What changes predicted binding of an antibody Fv to a YolD-like family protein

The target is a YolD-like family protein from Hymenobacteraceae, possibly one domain of it: MQTYLNTIPIVEKEQIPALHFGKEDVLTDPEARKRRMWDLNRATSLGNVYQGKVEITFQTADGEQRRVDTTVWAVDEKYMTLKAGCSIPVTSIIGIEFF

The starting binder is an antibody Fv, heavy variable domain first, then light: VH: QVQLVQSGAEVKKPGSSVKVSCKASGGSIDLDVISWVRQAPGQGLEWMGWILPGFDITNYAQKFQGRVIITADESSNTAYMELNSLKSEDTAVYYCAKLSLLKGPTGTLFNAFVLDIWGQGTMVTVSS VL: DIVLTQTPLSLPVSLGDQASISCRSSQSLVNPFGFSSLHWYLQKPGQSPKLLIYKASTRYSGVPDRFSGSGSGTDFTLKISRVEAEDLGVYFCSQTLDGDPITFGAGTKLELK

Backbone model:
């Protein structure tokens, strides 16, 4: 429902370096993990060729969810790197929404 | 690894249109940016535009705006470039090329945005 | 549009010579990450272009180390330390600073004297 997504707070990318991330993958389904990586790679292409923003929902170590609207610059198997160089562990990413 | 194979040569009359295909193998075009570049005989390279297939986002060089249509079909893993209202000046080899993010030197996270994989080219001749 | 000016347009050589090709950009190609989005291609007769150097100085996979790129900002150089027969063809510089538009130099033909 739209109401659930509206309760997840949006953070600015400048706040991300102060956040702490857990070590366990927040997704347990292998197919969900594959879809996440597919979406992250598409977001990277969008960000580099078009400067397009996406919305990333992620989880901090305390179990709280956050959203950030940003351009994705790079992704490897461990980290997603955002505009201005800050990073979020791939295993902390719940989902990506494209506008 | 990824290979781009283009459709065959074409001979066209002025005022007609041409549609060149570019089929990818060894990877999905949904993860790639496909660019089109042409080269008139004895001339340099001229960028025409690109498509980001997963988002159906296109960008055309100003010179070709209104005459070029770039499309992709994800199910057939094929990109297309259609050039309308052909003139003799449009006689050229037309290339598709993958615009890839290549890693920088060791210790950097930042990728270079580069045309690294090119199709074999499609000769289009426009003659009256 | 960013204009790339190559010099020379024709470079006659003997095999074993050193060769140097210049590419000058009408504006800085340094991106926000501090690297120059300038790339070099070789097009051999009857073939599509092949990438040699990207990010001004990084050799693409499989490119021999006799090829080197240098420069930053607006002035760039491709050097070939010992020209071999396989190196003959037309060399292009290209820029992808913003990805729109992508532009190319006019080319430098490396040919035997």
């Amino acid at each position: 429902m739209q109401t659930y997504l509206n309760t997840i707070p949006i953070v600015e990318k400048e706040q991300i370096p102060a956040l702490h991330f857990g070590k366990e993958d927040v997704l347990t389904d292998p197919e969900a993990r594959k879809r996440r990586m597919w979406d992250l790679n598409r977001a990277t292409s969008l960000g580099n060729v078009y400067q397009g923003k996406v919305e990333i929902t992620f989880q901090t170590a305390d179990g709280e969810q956050r959203r950030v609207d940003t351009t994705v610059w790079a992704v490897d198997e461990k980290y997603m790197t955002l505009k201005a160089g800050c990073s979020i562990p791939v295993t902390s990413i719940i989902g990506i929404e494209f506008f | 690894q990824v290979q781009l194979v283009q459709s065959g040569a074409e001979v066209k009359k002025p005022g007609s249109s041409v549609k060149v295909s570019c089929k990818a193998s060894g990877g999905s075009i949904d993860l790639d940016v496909i660019s089109w570049v042409r080269q008139a005989p004895g001339q340099g390279l001229e960028w025409m535009g690109w498509i980001l297939p997963g988002f159906d986002i296109t960008n055309y060089a100003q010179k070709f705006q209104g005459r070029v249509i770039i499309t992709a079909d994800e199910s057939s893993n094929t990109a297309y470039m259609e050039l309308n209202s052909l003139k003799s000046e449009d006689t050229a080899v037309y290339y598709c090329a993958k615009l890839s993010l290549l890693k920088g030197p060791t210790g950097t996270l930042f990728n270079a945005f580069v045309l690294d994989i090119w199709g074999q080219g499609t000769m289009v001749t426009v003659s009256s | 549009d960013i204009v790339l000016t190559q010099t020379p347009l024709s470079l006659p050589v003997s095999l074993g010579d050193q060769a140097s090709i210049s590419c000058r950009s009408s504006q800085s190609l340094v991106n926000p990450f501090g690297f120059s989005s300038l790339h070099w291609y070789l097009q051999k007769p009857g073939q599509s272009p092949k990438l040699l150097i990207y990010k001004a100085s990084t050799r693409y996979s499989g490119v021999p180390d006799r090829f080197s790129g240098s420069g930053s900002g607006t002035d760039f150089t491709l050097k070939i330390s010992r020209v071999e027969a396989e190196d003959l063809g037309v060399y292009f510089c290209s820029q992808t600073l913003d990805g729109d538009p992508i532009t190319f130099g006019a080319g430098t033909k490396l040919e035997l004297k």

Everything below, structures and verdicts alike, comes from computed models of the complex and how favorable their interfaces look, not from measurements.

Trial 1 starts from that antibody as the reference, meaning the best design so far. Numbering runs sequentially along each chain. The replacements are glutamine in place of heavy Trp50, phenylalanine in place of heavy Leu52 (both CDR-H2) and valine in place of heavy Leu101 (CDR-H3). Trp50 lies against target Val49 and Tyr50, Leu52 against target Ser45 and Leu46, and Leu101 against target Thr44 and Asn48. Bottom line on the three together: improved binding is predicted, so all three carry forward. Gln50 now hydrogen-bonds to target Tyr50, Phe52 spreads over target Arg42, Ser45, Leu46 and Tyr50, and Val101 keeps its neighbors. A likely reason is the broader contact of the Phe52 ring, though no replacement is isolated.

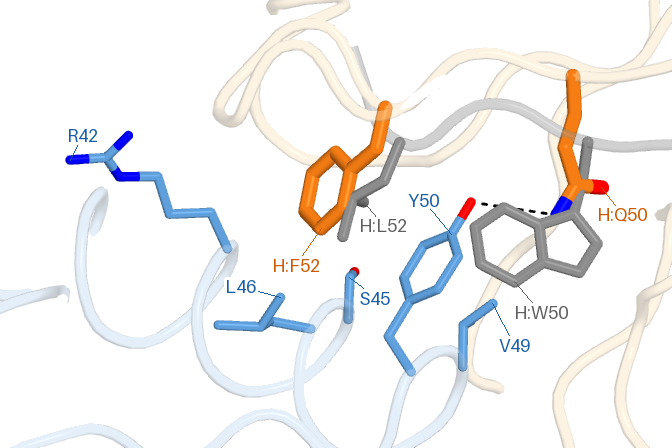
Close-up of phenylalanine in place of heavy Leu52 and glutamine in place of heavy Trp50, old side chains gray, new ones orange, and target residues Arg42, Ser45, Leu46, Val49 and Tyr50 blue. The close-ups each come from a single predicted structure, whose polar contacts are dashed; the description keeps to bonds found in a majority of the models.

Trial 2 puts proline in place of heavy Val33 (CDR-H1), tryptophan in place of Gln50, alanine in place of Phe52, and asparagine in place of heavy Asp116 (CDR-H3). Val33 touches target Val49, Gln50 and Phe52 make the contacts just described, and Asp116 has no consistent contact. In the presence of these four, predicted binding appears greatly diminished, and the reference stands. The model doesn't settle on a placement, so new contacts can't be read. One plausible cause is alanine, which is too small to replace the wide contact of Phe52.

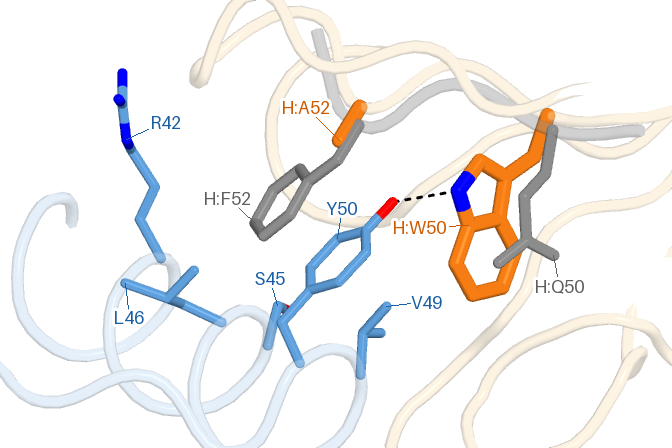
Close-up of alanine in place of heavy Phe52 and tryptophan in place of heavy Gln50, with target residues Arg42, Ser45, Leu46, Val49 and Tyr50.

Trial 3 puts asparagine in place of heavy Phe52, tryptophan in place of heavy Phe55 (CDR-H2), glutamine in place of heavy Lys103 (CDR-H3), and valine in place of light Phe33 (CDR-L1). Phe55 covers target Arg42, Leu46 and Phe98, Lys103 makes slight contact with target Val75 and Asp76, and light Phe33 rests on target Trp73. What this variant does to predicted binding, relative to the reference, is reduce it severely; nothing is kept. Its placement is too uncertain to list contacts. Asparagine is polar and a poor substitute for an aromatic ring beside target Leu46, which may contribute, but four changes are tangled here.

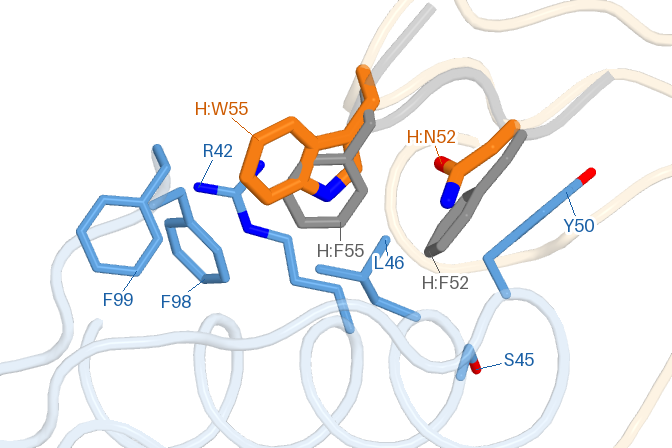
Close-up of tryptophan in place of heavy Phe55 and asparagine in place of heavy Phe52, the variant laid onto the earlier design's pose, with target residues Arg42, Ser45, Leu46, Tyr50, Phe98 and Phe99.

Trial 4 puts leucine in place of heavy Phe52, leucine in place of heavy Val101, and proline in place of heavy Lys103. The first two restore the starting residues, now alongside Gln50. Phe52 touches four target residues, Val101 sits by target Thr44 and Asn48, and Lys103 lies at the edge near Val75 and Asp76. Bottom line on the trio: much poorer binding is predicted, and the reference is unchanged. The modelled pose is again unreliable. Proline can't supply lysine's positive charge near target Asp76, a possible factor that this trial can't separate from the two leucines.

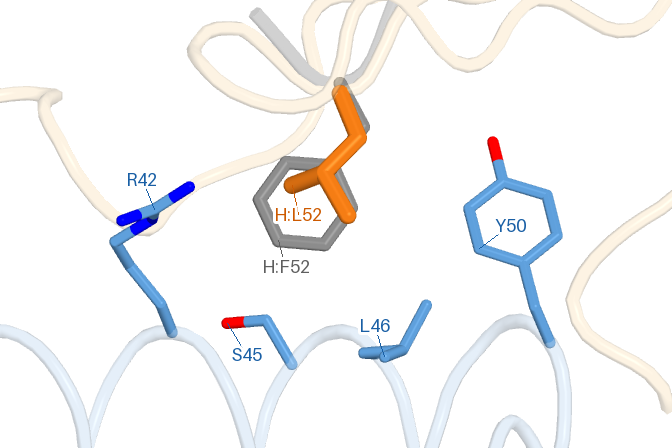
Close-up of leucine in place of heavy Phe52, with target residues Arg42, Ser45, Leu46 and Tyr50.

Trial 5 puts threonine in place of heavy Asp32 (CDR-H1) and methionine in place of light Asp98 (CDR-L3). Both aspartates are marginal: Asp32 just reaches target Ser45, and light Asp98 just reaches target Val49. In the presence of the pair, predicted binding appears diminished, so neither is kept. Thr32 has no lasting contact, and light Met98 makes only glancing contact with target Asn48 and Gln51. The likely reading is that methionine offers these two polar residues no hydrogen bond, but such small contact changes explain the result only weakly.

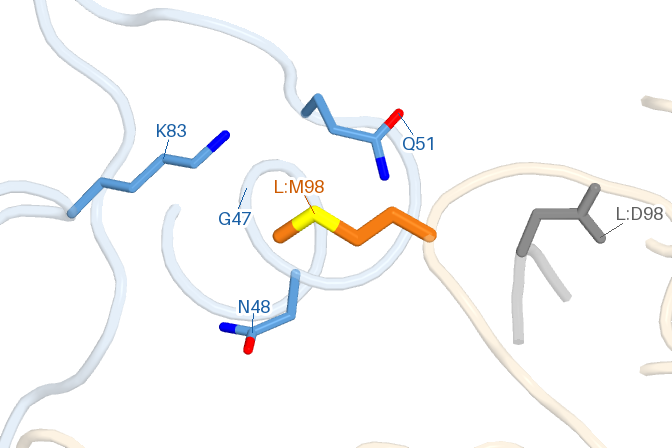
Close-up of methionine in place of light Asp98, with target residues Gly47, Asn48, Gln51 and Lys83.

Trial 6 puts aspartate in place of heavy Phe52, isoleucine in place of heavy Asn111 (CDR-H3), and leucine in place of light Phe33. Phe52 has its four-residue contact, the Asn111 side chain hydrogen-bonds to the backbone of target Trp73, and light Phe33 rests on that same tryptophan. What the triple variant does to predicted binding, relative to the reference, is reduce it by a large margin, and it is dropped. No dependable pose emerges. A charged aspartate is likely a poor match for target Leu46, and isoleucine's side chain can't hydrogen-bond at all; either could matter.

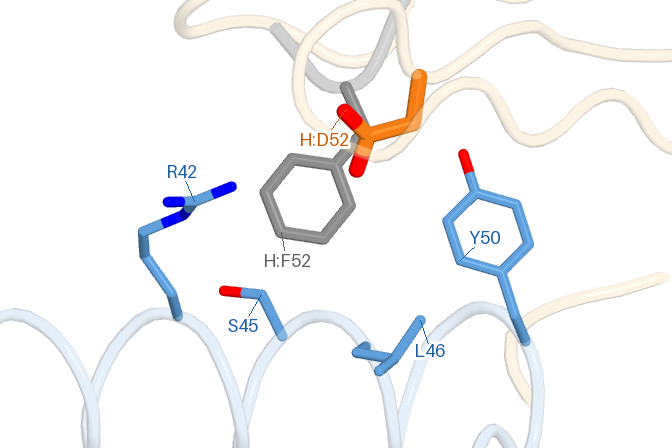
Close-up of aspartate in place of heavy Phe52, with target residues Arg42, Ser45, Leu46 and Tyr50.

Trial 7 stays in CDR-H2, with phenylalanine in place of heavy Ile57 and aspartate in place of heavy Asn59. Both old residues serve target Tyr50: Ile57 lies against it and Asn59 hydrogen-bonds to it. Bottom line on the pair: far poorer binding is predicted, and the reference holds. The model gives no trustworthy contacts. Added bulk at 57 and a new negative charge at 59 both alter the surroundings of Tyr50, which may be the cause, but the two can't be told apart.

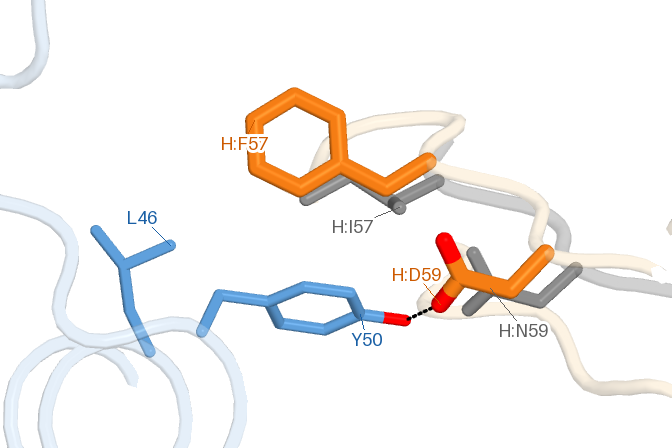
Close-up of phenylalanine in place of heavy Ile57 and aspartate in place of heavy Asn59, with target residues Leu46 and Tyr50.

Trial 8 puts arginine in place of heavy Gly54, leucine in place of heavy Phe55, isoleucine in place of heavy Asn59, and glycine in place of heavy Lys103. Gly54 gives a backbone hydrogen bond to target Arg42, Phe55 covers Arg42, Leu46 and Phe98, Asn59 bonds to Tyr50, and Lys103 lies near Val75 and Asp76. In the presence of all four, predicted binding appears strongly diminished, and none is carried forward. The pose is unresolved. Arginine at 54 brings positive charge towards target Arg42, so repulsion is a reasonable suspicion, not a demonstrated cause.

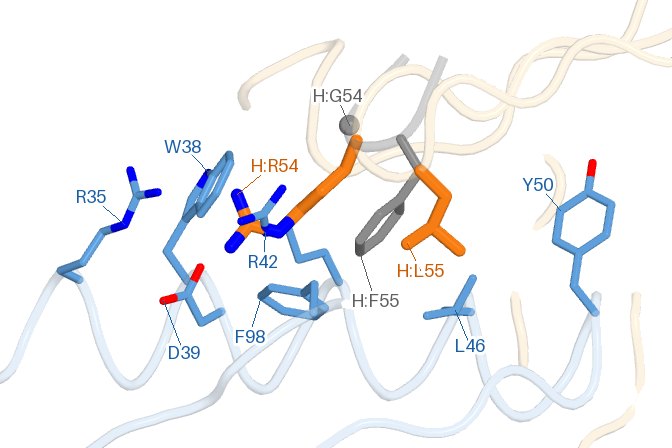
Close-up of leucine in place of heavy Phe55 and arginine in place of heavy Gly54, the variant laid onto the earlier design's pose, with target residues Arg35, Trp38, Asp39, Arg42, Leu46, Tyr50 and Phe98.

Trial 9 works in CDR-H3, with isoleucine in place of heavy Val101, serine in place of heavy Lys103, and serine in place of heavy Asn111. Val101 sits by target Thr44 and Asn48, Lys103 is near Val75 and Asp76, and Asn111 holds the backbone of Trp73. What this variant does to predicted binding, relative to the reference, is reduce it heavily, so the old residues stay. Its contacts can't be read with confidence. Serine is shorter than asparagine and may not reach the Trp73 backbone, though the other two changes could also be responsible.

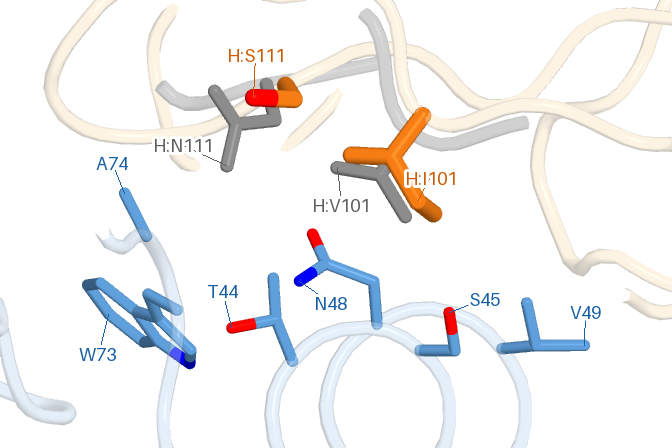
Close-up of isoleucine in place of heavy Val101 and serine in place of heavy Asn111, with target residues Thr44, Ser45, Asn48, Val49, Trp73 and Ala74.

Trial 10 moves to CDR-H1, with methionine in place of heavy Leu31 and proline in place of heavy Val33. Leu31 touches target Trp38 and gives a backbone hydrogen bond to target Ser45, while Val33 touches target Val49. Bottom line on the pair: greatly improved binding is predicted, and both join the reference. Met31 keeps the old contacts and adds target Asn41 and Arg42, Pro33 still meets Val49, and Val101 gains Ser45. Phe52 and Gly54 lose their contacts with Arg42. Methionine's longer side chain probably helps it reach further. Proline at 33 was also in trial 2, so it can't be ruinous in every context.

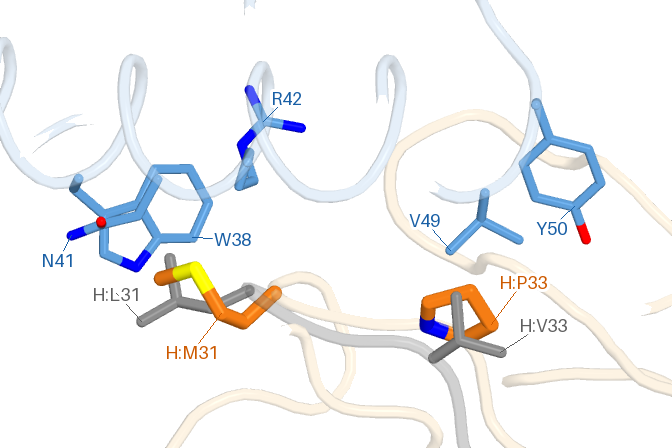
Close-up of methionine in place of heavy Leu31 and proline in place of heavy Val33, with target residues Trp38, Asn41, Arg42, Val49 and Tyr50.

Trial 11 puts isoleucine in place of heavy Leu99, isoleucine in place of heavy Leu109 (both CDR-H3), and leucine in place of light Asp98. Leu99 sits on target Val49, Leu109 on target Trp73 and Thr81, and light Asp98 only just meets Val49. In the presence of these three, predicted binding appears essentially unaffected, and the reference is kept. Ile99 has a weaker hold on Val49, and Ile109 keeps Thr81 but loses Trp73. Light Leu98 now rests firmly on Val49 and Gln51, a nonpolar gain that may offset those losses.

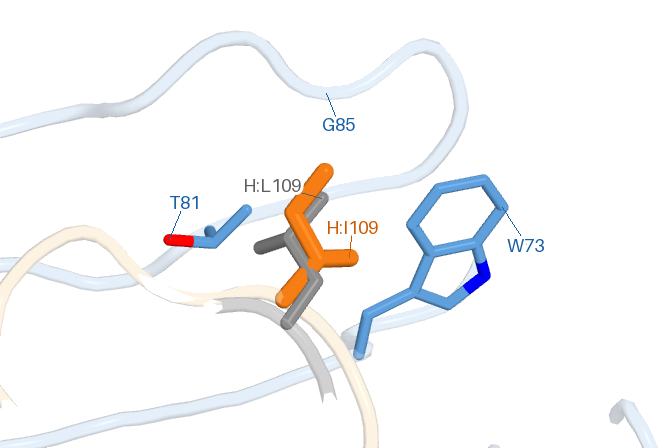
Close-up of isoleucine in place of heavy Leu109, with target residues Trp73, Thr81 and Gly85.

Trial 12 puts tryptophan in place of heavy Met31 and valine in place of heavy Leu99. Met31 touches target Trp38, Asn41 and Arg42 and gives the backbone bond to Ser45; Leu99 sits on Val49. What the pair does to predicted binding, relative to the reference, is reduce it drastically, so Met31 and Leu99 remain. Trp31 meets only Trp38, without the backbone bond, and Val99 has just a light touch on Val49. Tryptophan's rigid bulk probably fits less well than flexible methionine, though valine's share is unknown.

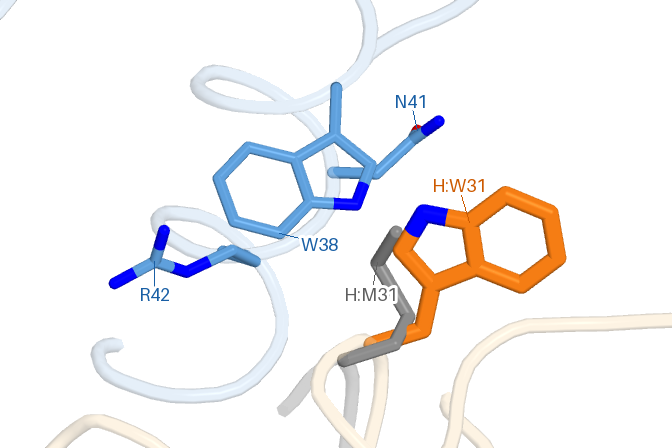
Close-up of tryptophan in place of heavy Met31, with target residues Trp38, Asn41 and Arg42.

Trial 13 puts asparagine in place of heavy Ile57, phenylalanine in place of heavy Leu99, and isoleucine in place of heavy Phe113 (CDR-H3). Ile57 lies on target Tyr50, Leu99 on Val49, and Phe113 on Asn48 and Val49. Bottom line on the three: poorer binding is predicted, and none is adopted. All three positions keep their old neighbors, and Asn57 adds a backbone hydrogen bond to Tyr50. Elsewhere, Asn59 loses its bond to Tyr50 and Met31 its backbone bond to Ser45, while Pro53 gains one to Arg42. The lost Asn59 bond may be part of the cost.

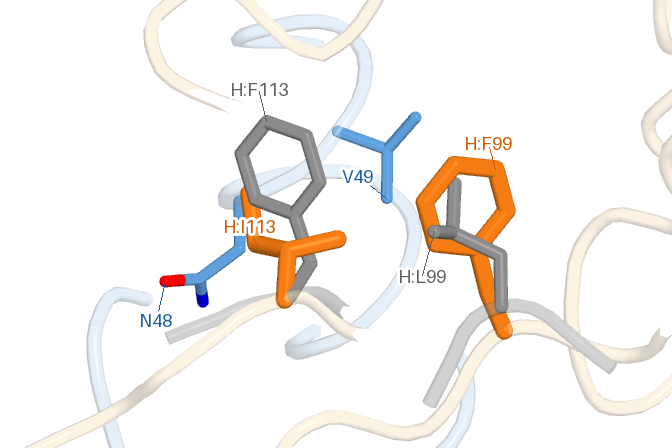
Close-up of isoleucine in place of heavy Phe113 and phenylalanine in place of heavy Leu99, with target residues Asn48 and Val49.

Trial 14 puts leucine in place of heavy Met31, Phe52 and Val101, and glutamate in place of heavy Lys103. Met31 has its broad CDR-H1 contact, Phe52 touches target Ser45, Leu46 and Tyr50, Val101 touches Ser45 and Asn48, and the Lys103 side chain now hydrogen-bonds to the backbone of target Val75. In the presence of the four, predicted binding appears very much diminished, and the reference is untouched. No reliable pose is available. Glutamate reverses the charge near target Asp76, so repulsion may contribute, but leucine at 52 and 101 also featured in trial 4.

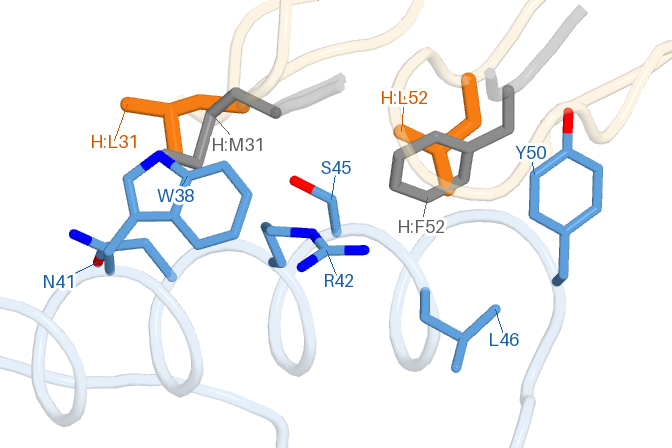
Close-up of leucine in place of heavy Met31 and heavy Phe52, with target residues Trp38, Asn41, Arg42, Ser45, Leu46 and Tyr50.

Trial 15 puts tryptophan in place of heavy Leu99 and histidine in place of heavy Phe113. Leu99 sits on target Val49, and Phe113 on Asn48 and Val49. What the pair does to predicted binding, relative to the reference, is reduce it, and both old residues stay. The new side chains keep the same neighbors, so the direct contacts don't explain the drop. Around them, Asn111 loses its bond to the Trp73 backbone and Val101 loses Ser45. The missing hydrogen bond is one possible cost.

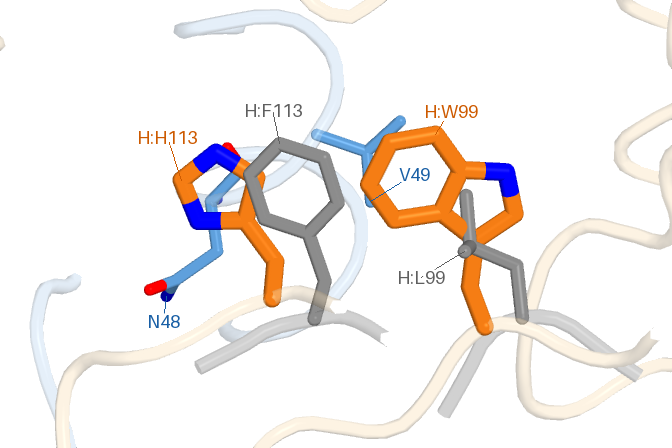
Close-up of histidine in place of heavy Phe113 and tryptophan in place of heavy Leu99, with target residues Asn48 and Val49.

Trial 16 puts valine in place of heavy Asp30 (CDR-H1), glutamate in place of heavy Thr106, and phenylalanine in place of heavy Leu109 (both CDR-H3). Asp30 lies against target Trp38, Thr106 has no lasting contact, and Leu109 touches Trp73 and Thr81. Bottom line on the trio: binding is predicted to be about the same, so the reference doesn't change. Val30 still meets Trp38, Glu106 meets nothing, and Phe109 keeps only Thr81. With so little contact gained or lost, a neutral result is unsurprising.

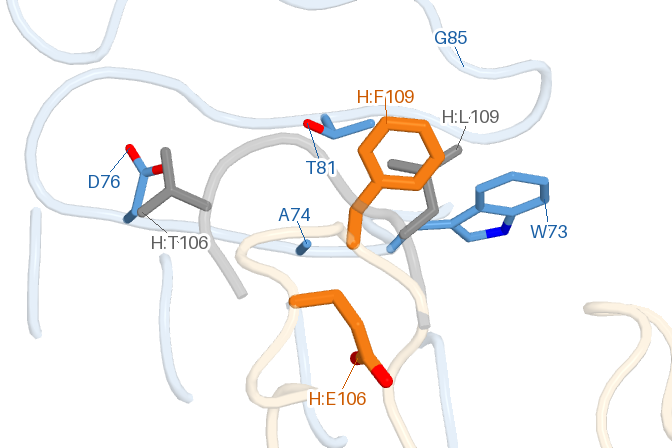
Close-up of phenylalanine in place of heavy Leu109 and glutamate in place of heavy Thr106, with target residues Trp73, Ala74, Asp76, Thr81 and Gly85.

Trial 17 puts leucine in place of heavy Asp30, leucine in place of heavy Phe55, valine in place of heavy Phe113, and glutamine in place of light Asp98. Asp30 lies on target Trp38, Phe55 on Arg42, Leu46 and Phe98, Phe113 on Asn48 and Val49, and light Asp98 lightly on Val49. In the presence of the four, predicted binding appears enhanced, and all are carried forward. The three heavy-chain residues keep their neighbors, and Leu30 adds a backbone hydrogen bond to Arg42. Light Gln98 hydrogen-bonds to target Gln51 and the Asn48 backbone. Those new polar links are a likely contribution, but the credit can't be divided.

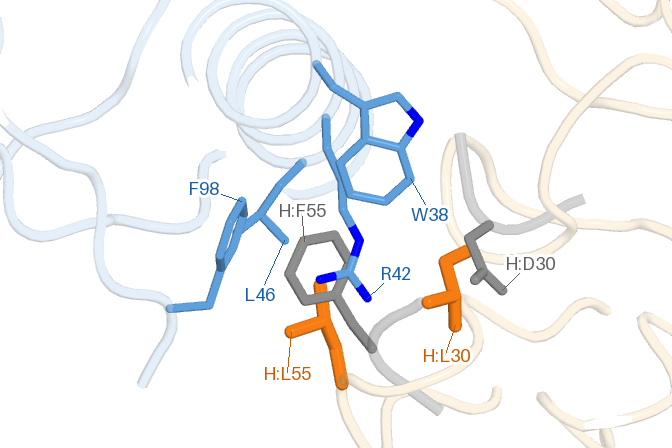
Close-up of leucine in place of heavy Phe55 and heavy Asp30, with target residues Trp38, Arg42, Leu46 and Phe98.

The trial 17 variant is the overall best, predicted to bind far better than the starting antibody. It carries heavy Leu30, Met31, Pro33, Gln50, Phe52, Leu55, Val101 and Val113, plus light Gln98: VH: QVQLVQSGAEVKKPGSSVKVSCKASGGSILMDPISWVRQAPGQGLEWMGQIFPGLDITNYAQKFQGRVIITADESSNTAYMELNSLKSEDTAVYYCAKLSVLKGPTGTLFNAVVLDIWGQGTMVTVSS VL: DIVLTQTPLSLPVSLGDQASISCRSSQSLVNPFGFSSLHWYLQKPGQSPKLLIYKASTRYSGVPDRFSGSGSGTDFTLKISRVEAEDLGVYFCSQTLQGDPITFGAGTKLELK

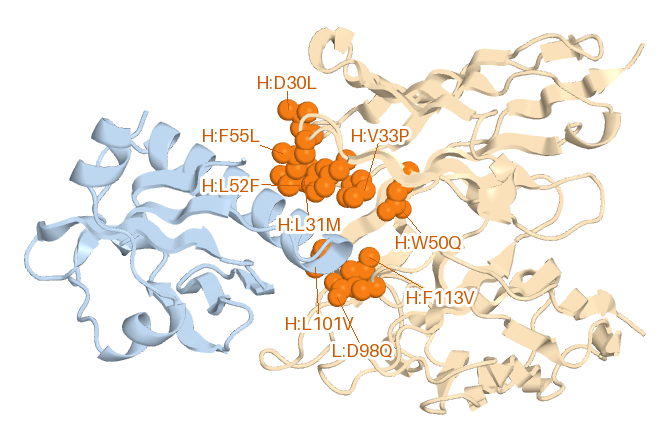
The whole final complex, target pale blue and binder pale orange, with the side chains that differ from the start as orange spheres.

What the predictions favor for this target is a mostly nonpolar heavy-chain surface with hydrogen bonds placed around it. In CDR-H1, position 30 accepts a nonpolar residue against target Trp38, and position 31 favors long, flexible methionine; tryptophan and leucine there came only in losing sets. In CDR-H2, phenylalanine at 52 looks central: alanine, asparagine, leucine and aspartate all appeared in variants that fell sharply, though never alone. Position 55 can be phenylalanine or leucine, since leucine appears in both a losing set and the best design. Gln50 and Asn59 supply hydrogen bonds to target Tyr50, with Ile57 beside them.

In CDR-H3, leucine at 99 is the safe choice: isoleucine came through in a neutral set, while valine, phenylalanine and tryptophan came in losing ones. Valine serves well at 101 and 113. Keeping Lys103 near target Asp76 and Asn111 at the Trp73 backbone is prudent, because every set that replaced either one did much worse, always with other changes present. On the light chain, keep Phe33 against Trp73, and prefer a hydrogen-bonding glutamine at 98.

The things to avoid, with the same caution, are small or polar residues at heavy 52, added positive charge at heavy 54 near target Arg42, and negative charge at heavy 103.